Researcher: What does the starting design look like against the target, large ribosomal subunit protein uL23 from Roseiflexus castenholzii?

Target: MNAHQIIIRPLITEKNTNLMRFNKYSFEVDRNATKQQIKRAIEEIFSVRVTAVHTMNVRGKLRRRGRQYGYTPDWKKAIVTLAEGDRIDLFEGA

Starting nanobody: QVQLVESGGGLVQAGGSLRLSCAASGFTFGVYYSHWYRQAPGKEREWVAAINTGRGSTHYADSVKGRFTISRDNAKNTVYLQMNSLKPEDTAVYYCNVFYFTPSGEKYDYWGQGTQVTVSA

Here is the predicted structure of the unmutated complex.
Amino acid sequence: MNAHQIIIRPLITEKNTNLMRFNKYSFEVDRNATKQQIKRAIEEIFSVRVTAVHTMNVRGKLRRRGRQYGYTPDWKKAIVTLAEGDRIDLFEGA
Amino acid sequence: QVQLVESGGGLVQAGGSLRLSCAASGFTFGVYYSHWYRQAPGKEREWVAAINTGRGSTHYADSVKGRFTISRDNAKNTVYLQMNSLKPEDTAVYYCNVFYFTPSGEKYDYWGQGTQVTVSA
Repeated sequence: MNAHQIIIRPLITEKNTNLMRFNKYSFEVDRNATKQQIKRAIEEIFSVRVTAVHTMNVRGKLRRRGRQYGYTPDWKKAIVTLAEGDRIDLFEGA
Repeated sequence: QVQLVESGGGLVQAGGSLRLSCAASGFTFGVYYSHWYRQAPGKEREWVAAINTGRGSTHYADSVKGRFTISRDNAKNTVYLQMNSLKPEDTAVYYCNVFYFTPSGEKYDYWGQGTQVTVSA
């Protein structure tokens, strides 16, 4: 499983955006990825040094799809802490 | 459409130098992550170096630290890999990659066709 497959998307919420002030970045990651794999993936992709990785399983939510309801799948969240002075630029300002 | 064109590969004696270029076109984002990967015959593709084209921060595989330098020229939308003190084990096809997320969080991952680097003993 390569680095580009491990990192699925950034999590852009008010809470996760606030963590960036503490050099912590949140991502959805492959459910089978280990902390070591996540660390290497972030360092490789974003040109940064990772000092800590915290992972958690997030339960799927009930949502409406057309006229029906269903649960979204469970997924894995990772919060990575970067070395002082390192930053991830997720996108050019929207 | 996004296009990546690698150039600068060739044959070089051990201890020599080459400069690879990756010219990108077809997208309007000002900041993206660009990478060099390489693949030797019979081996898996190996990450070599990365750069953030906005702030210029760089990261290198241990096998190339001190010998290779990744850089960019944003006016030309081009990323370079300066390879010094080349060794026969650096022989590979070198691939350029561009990676970014949109503001909506969509992932984009583009690859060039590759350029051959051959280092003779």

Modeller: Every structure and outcome here is a computed prediction and may not reflect real binding. With each chain numbered sequentially, the binder's Tyr33, His35 and Phe99 gather around the target's helical Ile45 and Phe46, while framework Tyr37 and Trp47 meet target Glu44. From CDR2, Asn52 and Arg55 engage target Asp89. From CDR3, Phe101 lies along the target's Ile8 to Pro10 strand, and Lys107 and Asp109 reach target His4. This design is our first reference.

Researcher: What happens with binder Tyr33 to Phe in CDR1 and Ser57 to Ile in CDR2?

Modeller: The modelled interface deteriorates, and the mutant cannot be placed reliably. Tyr33 rests against target Phe46 and hydrogen-bonds to the Asp89 backbone, whereas Ser57 only grazes target Ser47. Losing the tyrosine hydroxyl may matter, but either edit could be responsible.

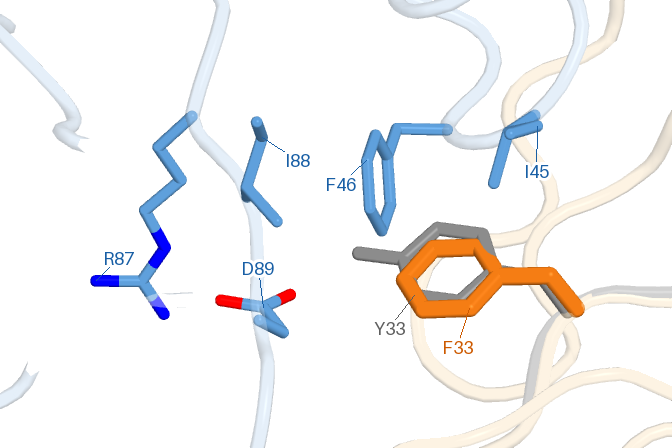
Tyr33 to Phe near target Phe46 and Asp89, with the old side chain gray, the new one orange and target residues blue. Here and below, any dashes link polar atoms that lie close in one sampled model; only those that persist from model to model count as bonds in the text.

Researcher: And Tyr33 to His alone?

Modeller: It is predicted to weaken binding greatly, leaving no dependable pose. Histidine is shorter, so it probably cannot both cover target Phe46 and reach the Asp89 backbone.

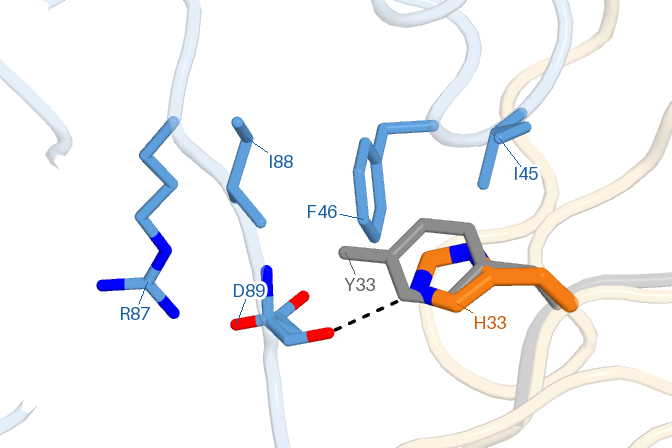
Tyr33 to His beside target Ile45, Phe46 and Asp89.

Researcher: What about Thr102 to Gly with Asp109 to Asn, both in CDR3?

Modeller: The modelled interface deteriorates. Position 102 skims target Phe91 either way. Asn109 still touches target His4 but lacks the aspartate's hydrogen bond, perhaps because an amide is a poorer acceptor. Binder Gly30 also loses its backbone bond to target Glu92.

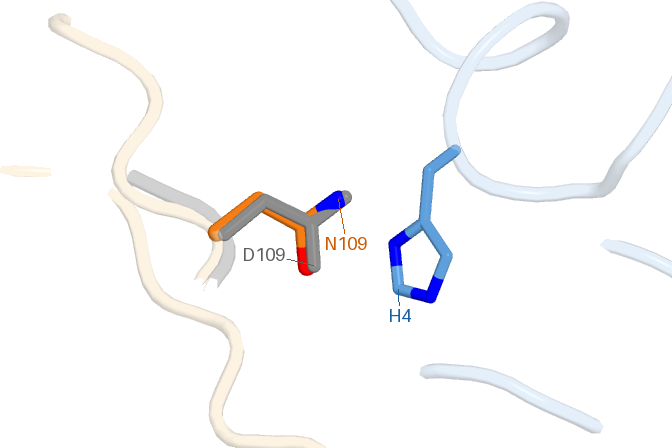
Asp109 to Asn beside target His4.

Researcher: Ala50 to Arg in CDR2, with Thr102 to His?

Modeller: Predicted binding weakens sharply, and no trustworthy pose emerges. Both original residues make only glancing contact, Ala50 with target Glu44 and Ser47, Thr102 with Phe91. Arginine may be too bulky there despite the nearby acid, though the edits are not separated.

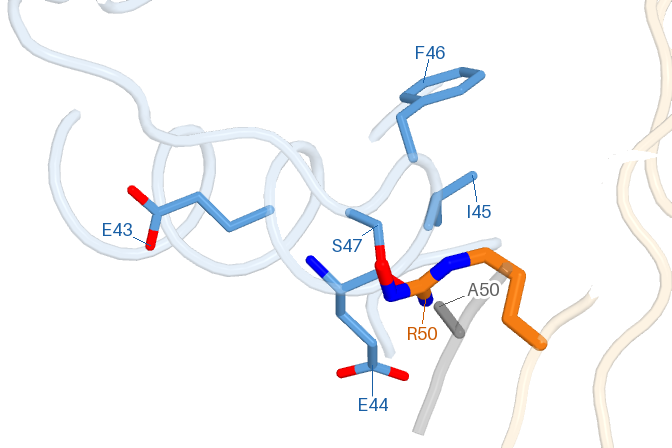
Ala50 to Arg near target Glu43 through Ser47.

Researcher: How does His35 to Ile in CDR1 fare?

Modeller: The modelled interface deteriorates badly, with the placement uncertain. His35 touches target Ile45 and hydrogen-bonds to the backbone of Glu44 and Ile45. Isoleucine's side chain cannot make such bonds, which suggests this helix end needs a polar partner.

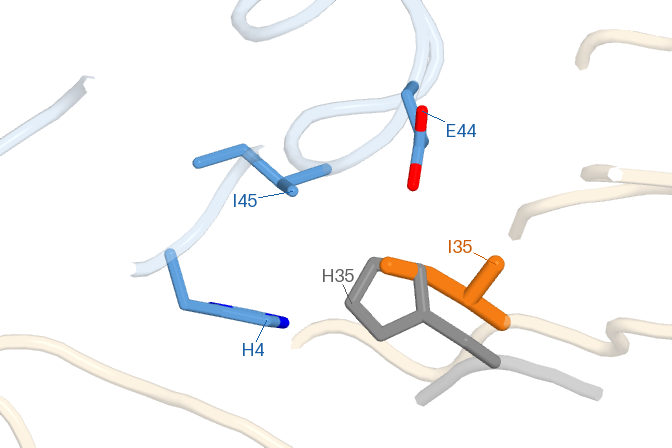
His35 to Ile near target His4, Glu44 and Ile45.

Researcher: His59 to Arg in CDR2, with Thr102 to Asp?

Modeller: This pair is predicted to strengthen binding and becomes the reference. His59 leans on target Ser47. The longer, positive arginine keeps that contact and reaches Glu43, forming a salt bridge and a hydrogen bond to its backbone. Asp102 still just brushes target Phe91, so arginine is the likelier contributor, though it is not isolated. The gain comes despite losing binder Gly30's bond to Glu92 and Tyr37's packing against Glu44.

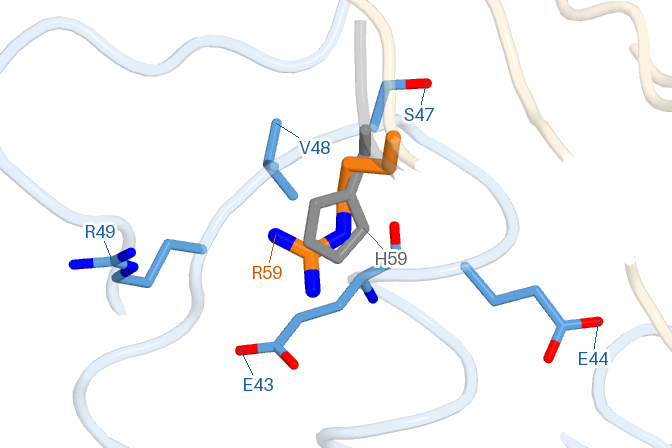
His59 to Arg near target Glu43, Ser47 and Arg49.

Researcher: In CDR3, Phe101 to Ile with Gly105 to Pro?

Modeller: The modelled interface deteriorates, and the binder shifts. Phe101 covers target Arg9, Pro10 and Phe46, while isoleucine meets Phe46 and Leu90 instead. Pro105 loses glycine's faint target contacts. Binder Tyr108 takes over at Arg9 and Pro10, but Arg59 loses its salt bridge. A smaller side chain or a stiffer loop could be the cause.

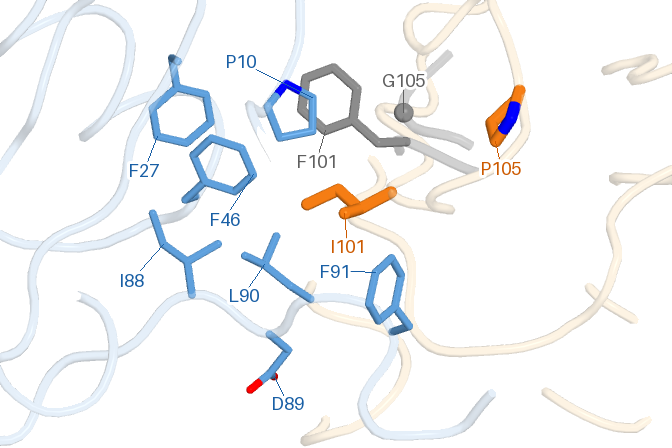
Phe101 to Ile and Gly105 to Pro near target Pro10, Phe46, Leu90 and Phe91.

Researcher: Arg59 to Tyr with Gly105 to Asp?

Modeller: A large weakening of binding is predicted, with no settled pose. Tyrosine cannot form the salt bridge to target Glu43, and aspartate adds bulk and charge where glycine skirts target Arg9, Pro10 and Phe91. Either might contribute.

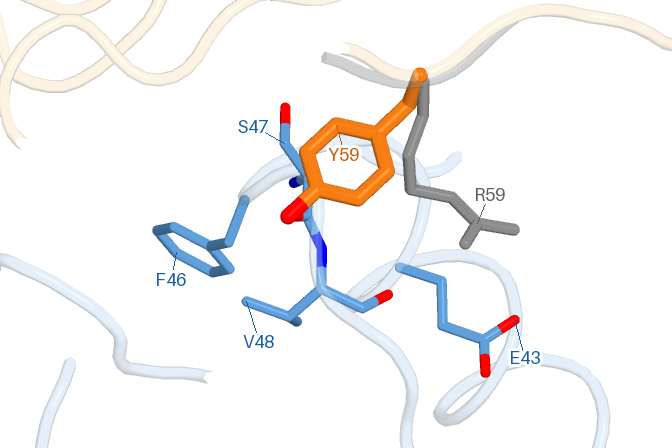
Arg59 to Tyr, overlaid on the reference pose, near target Glu43, Ser47 and Val48.

Researcher: Tyr33 to Lys, plus Asn97 to His at the base of CDR3?

Modeller: The modelled interface deteriorates severely, and the binder's position is unclear. Lysine might seem to suit target Asp89, but it removes the ring against Phe46. Asn97 has only marginal contact with target His4, and its share is unknown.

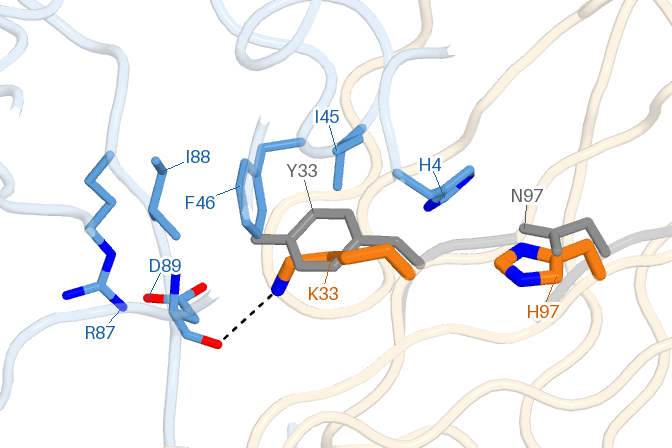
Tyr33 to Lys and Asn97 to His near target His4, Phe46 and Asp89.

Researcher: Arg59 to Trp with Asp109 to Ser?

Modeller: Together they are predicted to weaken binding. Tryptophan lies against target Ser47 and Arg49 but gives up Glu43. The short Ser109 hardly reaches target His4, and binder Tyr37 loses its hold on that histidine too, so polar contacts suffer at both ends of the site.

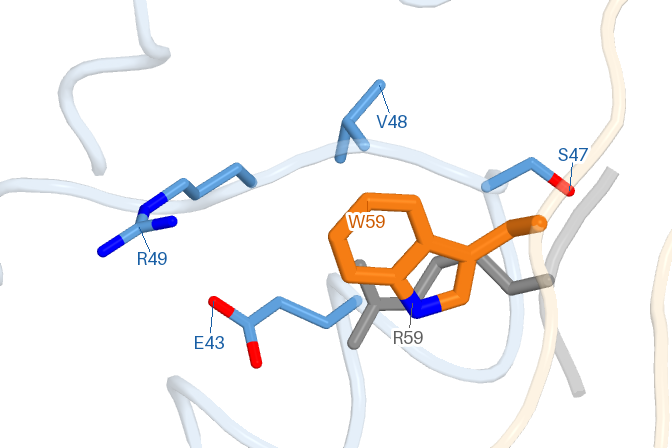
Arg59 to Trp near target Glu43, Ser47 and Arg49.

Researcher: What does Ala50 to Ser do?

Modeller: The modelled interface improves, making this the reference. Where alanine scarcely touches the target, serine hydrogen-bonds to the Glu44 backbone, and its own backbone bonds to Ser47. Binder Tyr37 regains its packing against Glu44, and Trp111 meets target His4. A hydroxyl seems to add bonding here without crowding.

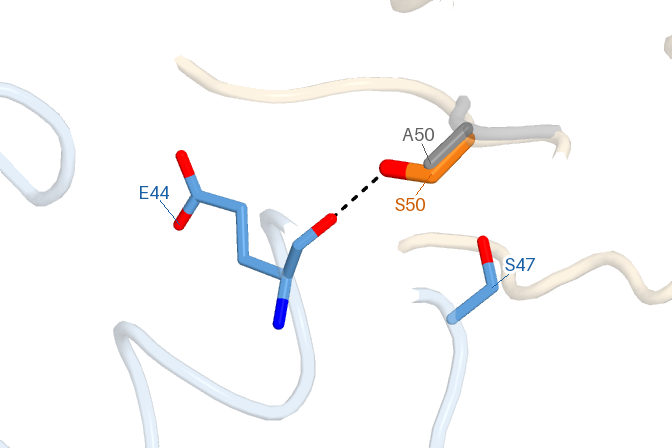
Ala50 to Ser beside target Glu44 and Ser47.

Researcher: Arg59 back to His, with Pro103 to Leu in CDR3?

Modeller: Binding is predicted to weaken. Histidine touches target Glu43 and Ser47 but loses the salt bridge and the Val48 contact, although it avoids arginine's like charge near target Arg49. Leu103 sits more closely against target Phe91 than proline does, while binder Trp111 leaves His4. The losses apparently outweigh the gains.

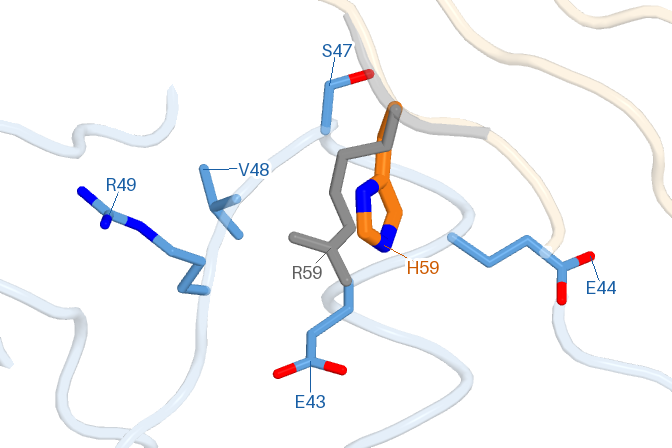
Arg59 to His near target Glu43, Ser47, Val48 and Arg49.

Researcher: Tyr100 to Val with Pro103 to Ser, both in CDR3?

Modeller: The modelled interface improves, and both edits enter the reference. Tyr100 has no consistent target contact, whereas valine nestles against Phe91. Ser103, like proline, stays peripheral. Binder Val31 and Tyr33 also gain contact with Phe91, and Thr28 forms a backbone bond with target Ala94, though Tyr37 loses some contact with His4. The pair may let the target's tail settle against the binder's loops, but neither edit can take sole credit.

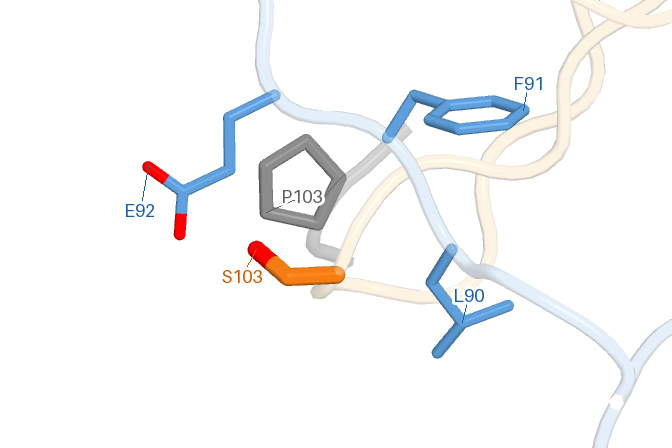
Pro103 to Ser near target Leu90, Phe91 and Glu92.

Researcher: Thr28 to His in CDR1, with Arg59 to Asp?

Modeller: The pair is predicted to weaken binding substantially, and no credible pose remains. In this reference, Arg59 lies against target Glu43, Ser47 and Val48 and bonds to the Val48 backbone. Aspartate is shorter and may repel Glu43. Thr28 bonds to target Ala94 through its backbone, so the effect of that edit is harder to infer.

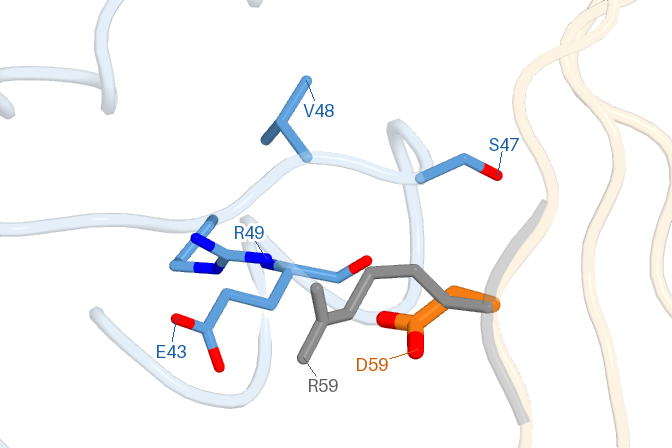
Arg59 to Asp, overlaid on the reference pose, near target Glu43, Ser47 and Val48.

Researcher: Tyr33 to Lys combined with Arg59 to Tyr?

Modeller: Here the modelled interface deteriorates greatly, without a reliable placement. The mutant removes both the ring touching target Phe46 and Phe91 and the arginine bonding to the Val48 backbone, so the cost cannot be apportioned.

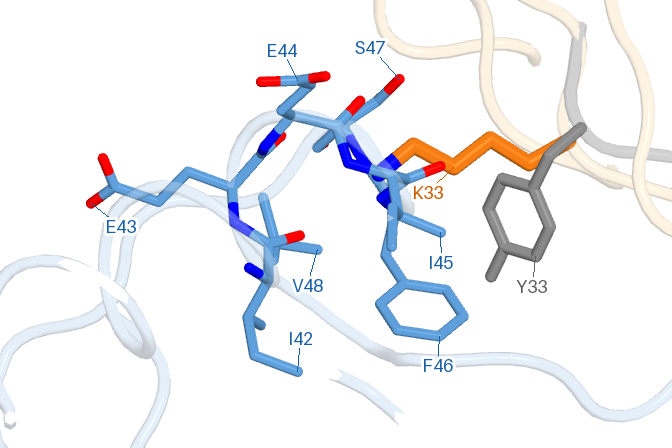
Tyr33 to Lys, overlaid on the reference pose, near target Ile42 through Val48.

Researcher: Phe99 to Trp with Gly105 to Ala, in CDR3?

Modeller: Predicted binding weakens markedly, and the pose moves. Tryptophan keeps target Ile45 and Phe46 but trades His4 for Arg9 and Pro10, while Ala105 loses glycine's light contacts. Binder Thr28 and Phe29 lose their contacts with target Ala94, Phe91 and Glu92. Added bulk at either position may displace the binder.

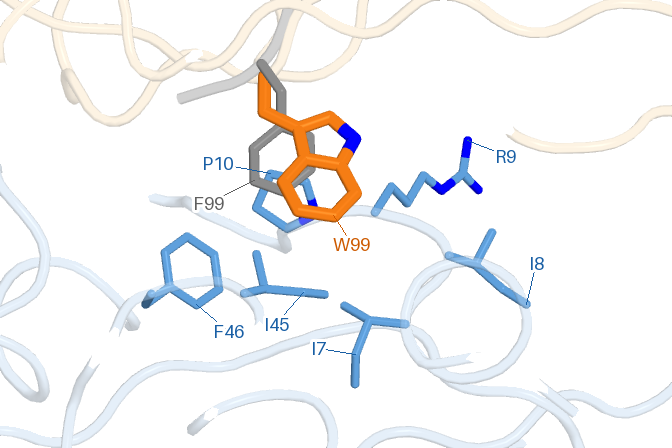
Phe99 to Trp near target Arg9, Pro10, Ile45 and Phe46, with the old binder overlaid on the new pose.

Researcher: Thr58 to Leu in CDR2?

Modeller: The modelled interface deteriorates. Both residues merely graze target Ser47, so the local contacts do not explain it. Farther away, binder Thr28 loses its bond to Ala94, and Phe29 and Val31 leave target Phe91.

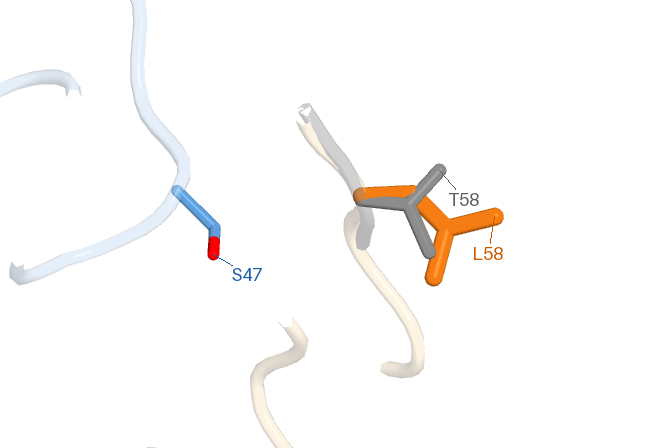
Thr58 to Leu beside target Ser47.

Researcher: Arg55 to Gly with Arg59 to His, both in CDR2?

Modeller: They are predicted to weaken binding a great deal. Glycine forfeits the contact with target Arg87 and the salt bridge to Asp89. His59 loses Glu43 but hydrogen-bonds to Ser47 and Val48, and binder Thr53 and Ser57 gain bonds as well. These evidently do not compensate, and CDR1 also loses contacts with the target's tail.

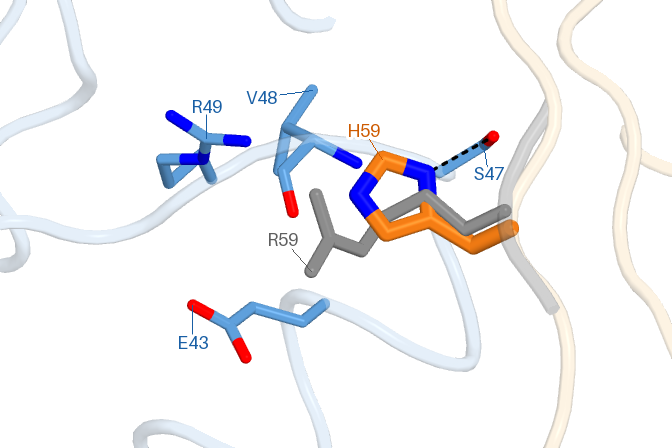
Arg59 to His near target Glu43, Ser47, Val48 and Arg49.

Researcher: And Phe101 to Thr?

Modeller: The modelled interface deteriorates sharply, with no convincing pose. Phe101 spans target Ile7 through Pro10 and Phe46, and its backbone bonds to that of Phe91. Small, polar threonine presumably cannot cover this largely hydrophobic patch.

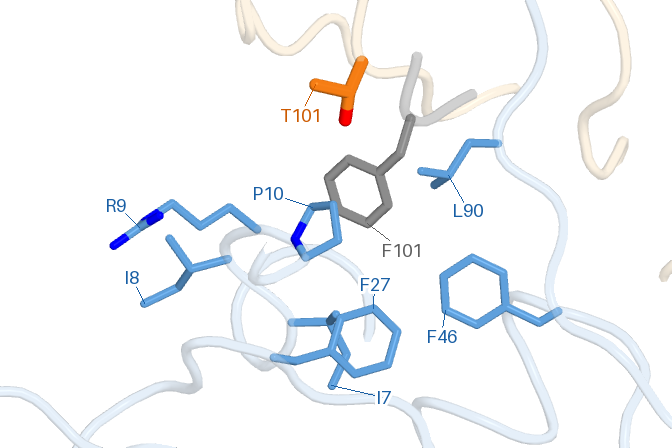
Phe101 to Thr, overlaid on the reference pose, near target Ile7 through Pro10 and Phe46.

Researcher: Which design comes out best overall?

Modeller: The one carrying Ala50 to Ser, His59 to Arg, Tyr100 to Val, Thr102 to Asp and Pro103 to Ser. Its modelled interface is confidently placed and greatly improved over the start.

Its sequence: QVQLVESGGGLVQAGGSLRLSCAASGFTFGVYYSHWYRQAPGKEREWVASINTGRGSTRYADSVKGRFTISRDNAKNTVYLQMNSLKPEDTAVYYCNVFVFDSSGEKYDYWGQGTQVTVSA

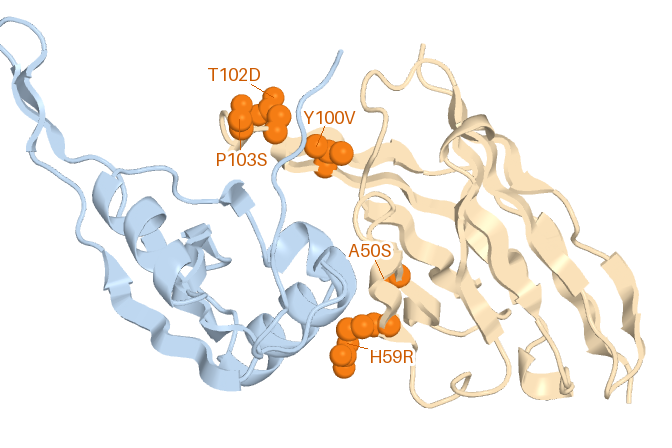
The whole final complex, target pale blue and binder pale orange, with side chains that differ from the start as orange spheres.

Researcher: So what does this target want from a binder?

Modeller: The predictions favor aromatic cover around target Phe46, from binder Tyr33, Phe99 and Phe101, with His35 and a small, polar Ser50 bonding to the backbone at the helix end. Single edits support Tyr33, His35, Ser50 and Phe101, and favor keeping Thr58 over leucine.

Paired edits give less certain support for Arg55 at target Asp89, Arg59 along Glu43 to Val48, and Asp109 at His4. They also favor Val100 with Ser103, a combination that brings CDR1 and Val100 against target Phe91.

The predictions argue against replacing Tyr33, making position 35 hydrophobic or shrinking Phe101, and more tentatively against removing either arginine or adding bulk at 50, 99 or 105. New contacts in one place often fail to repay the loss of these anchors.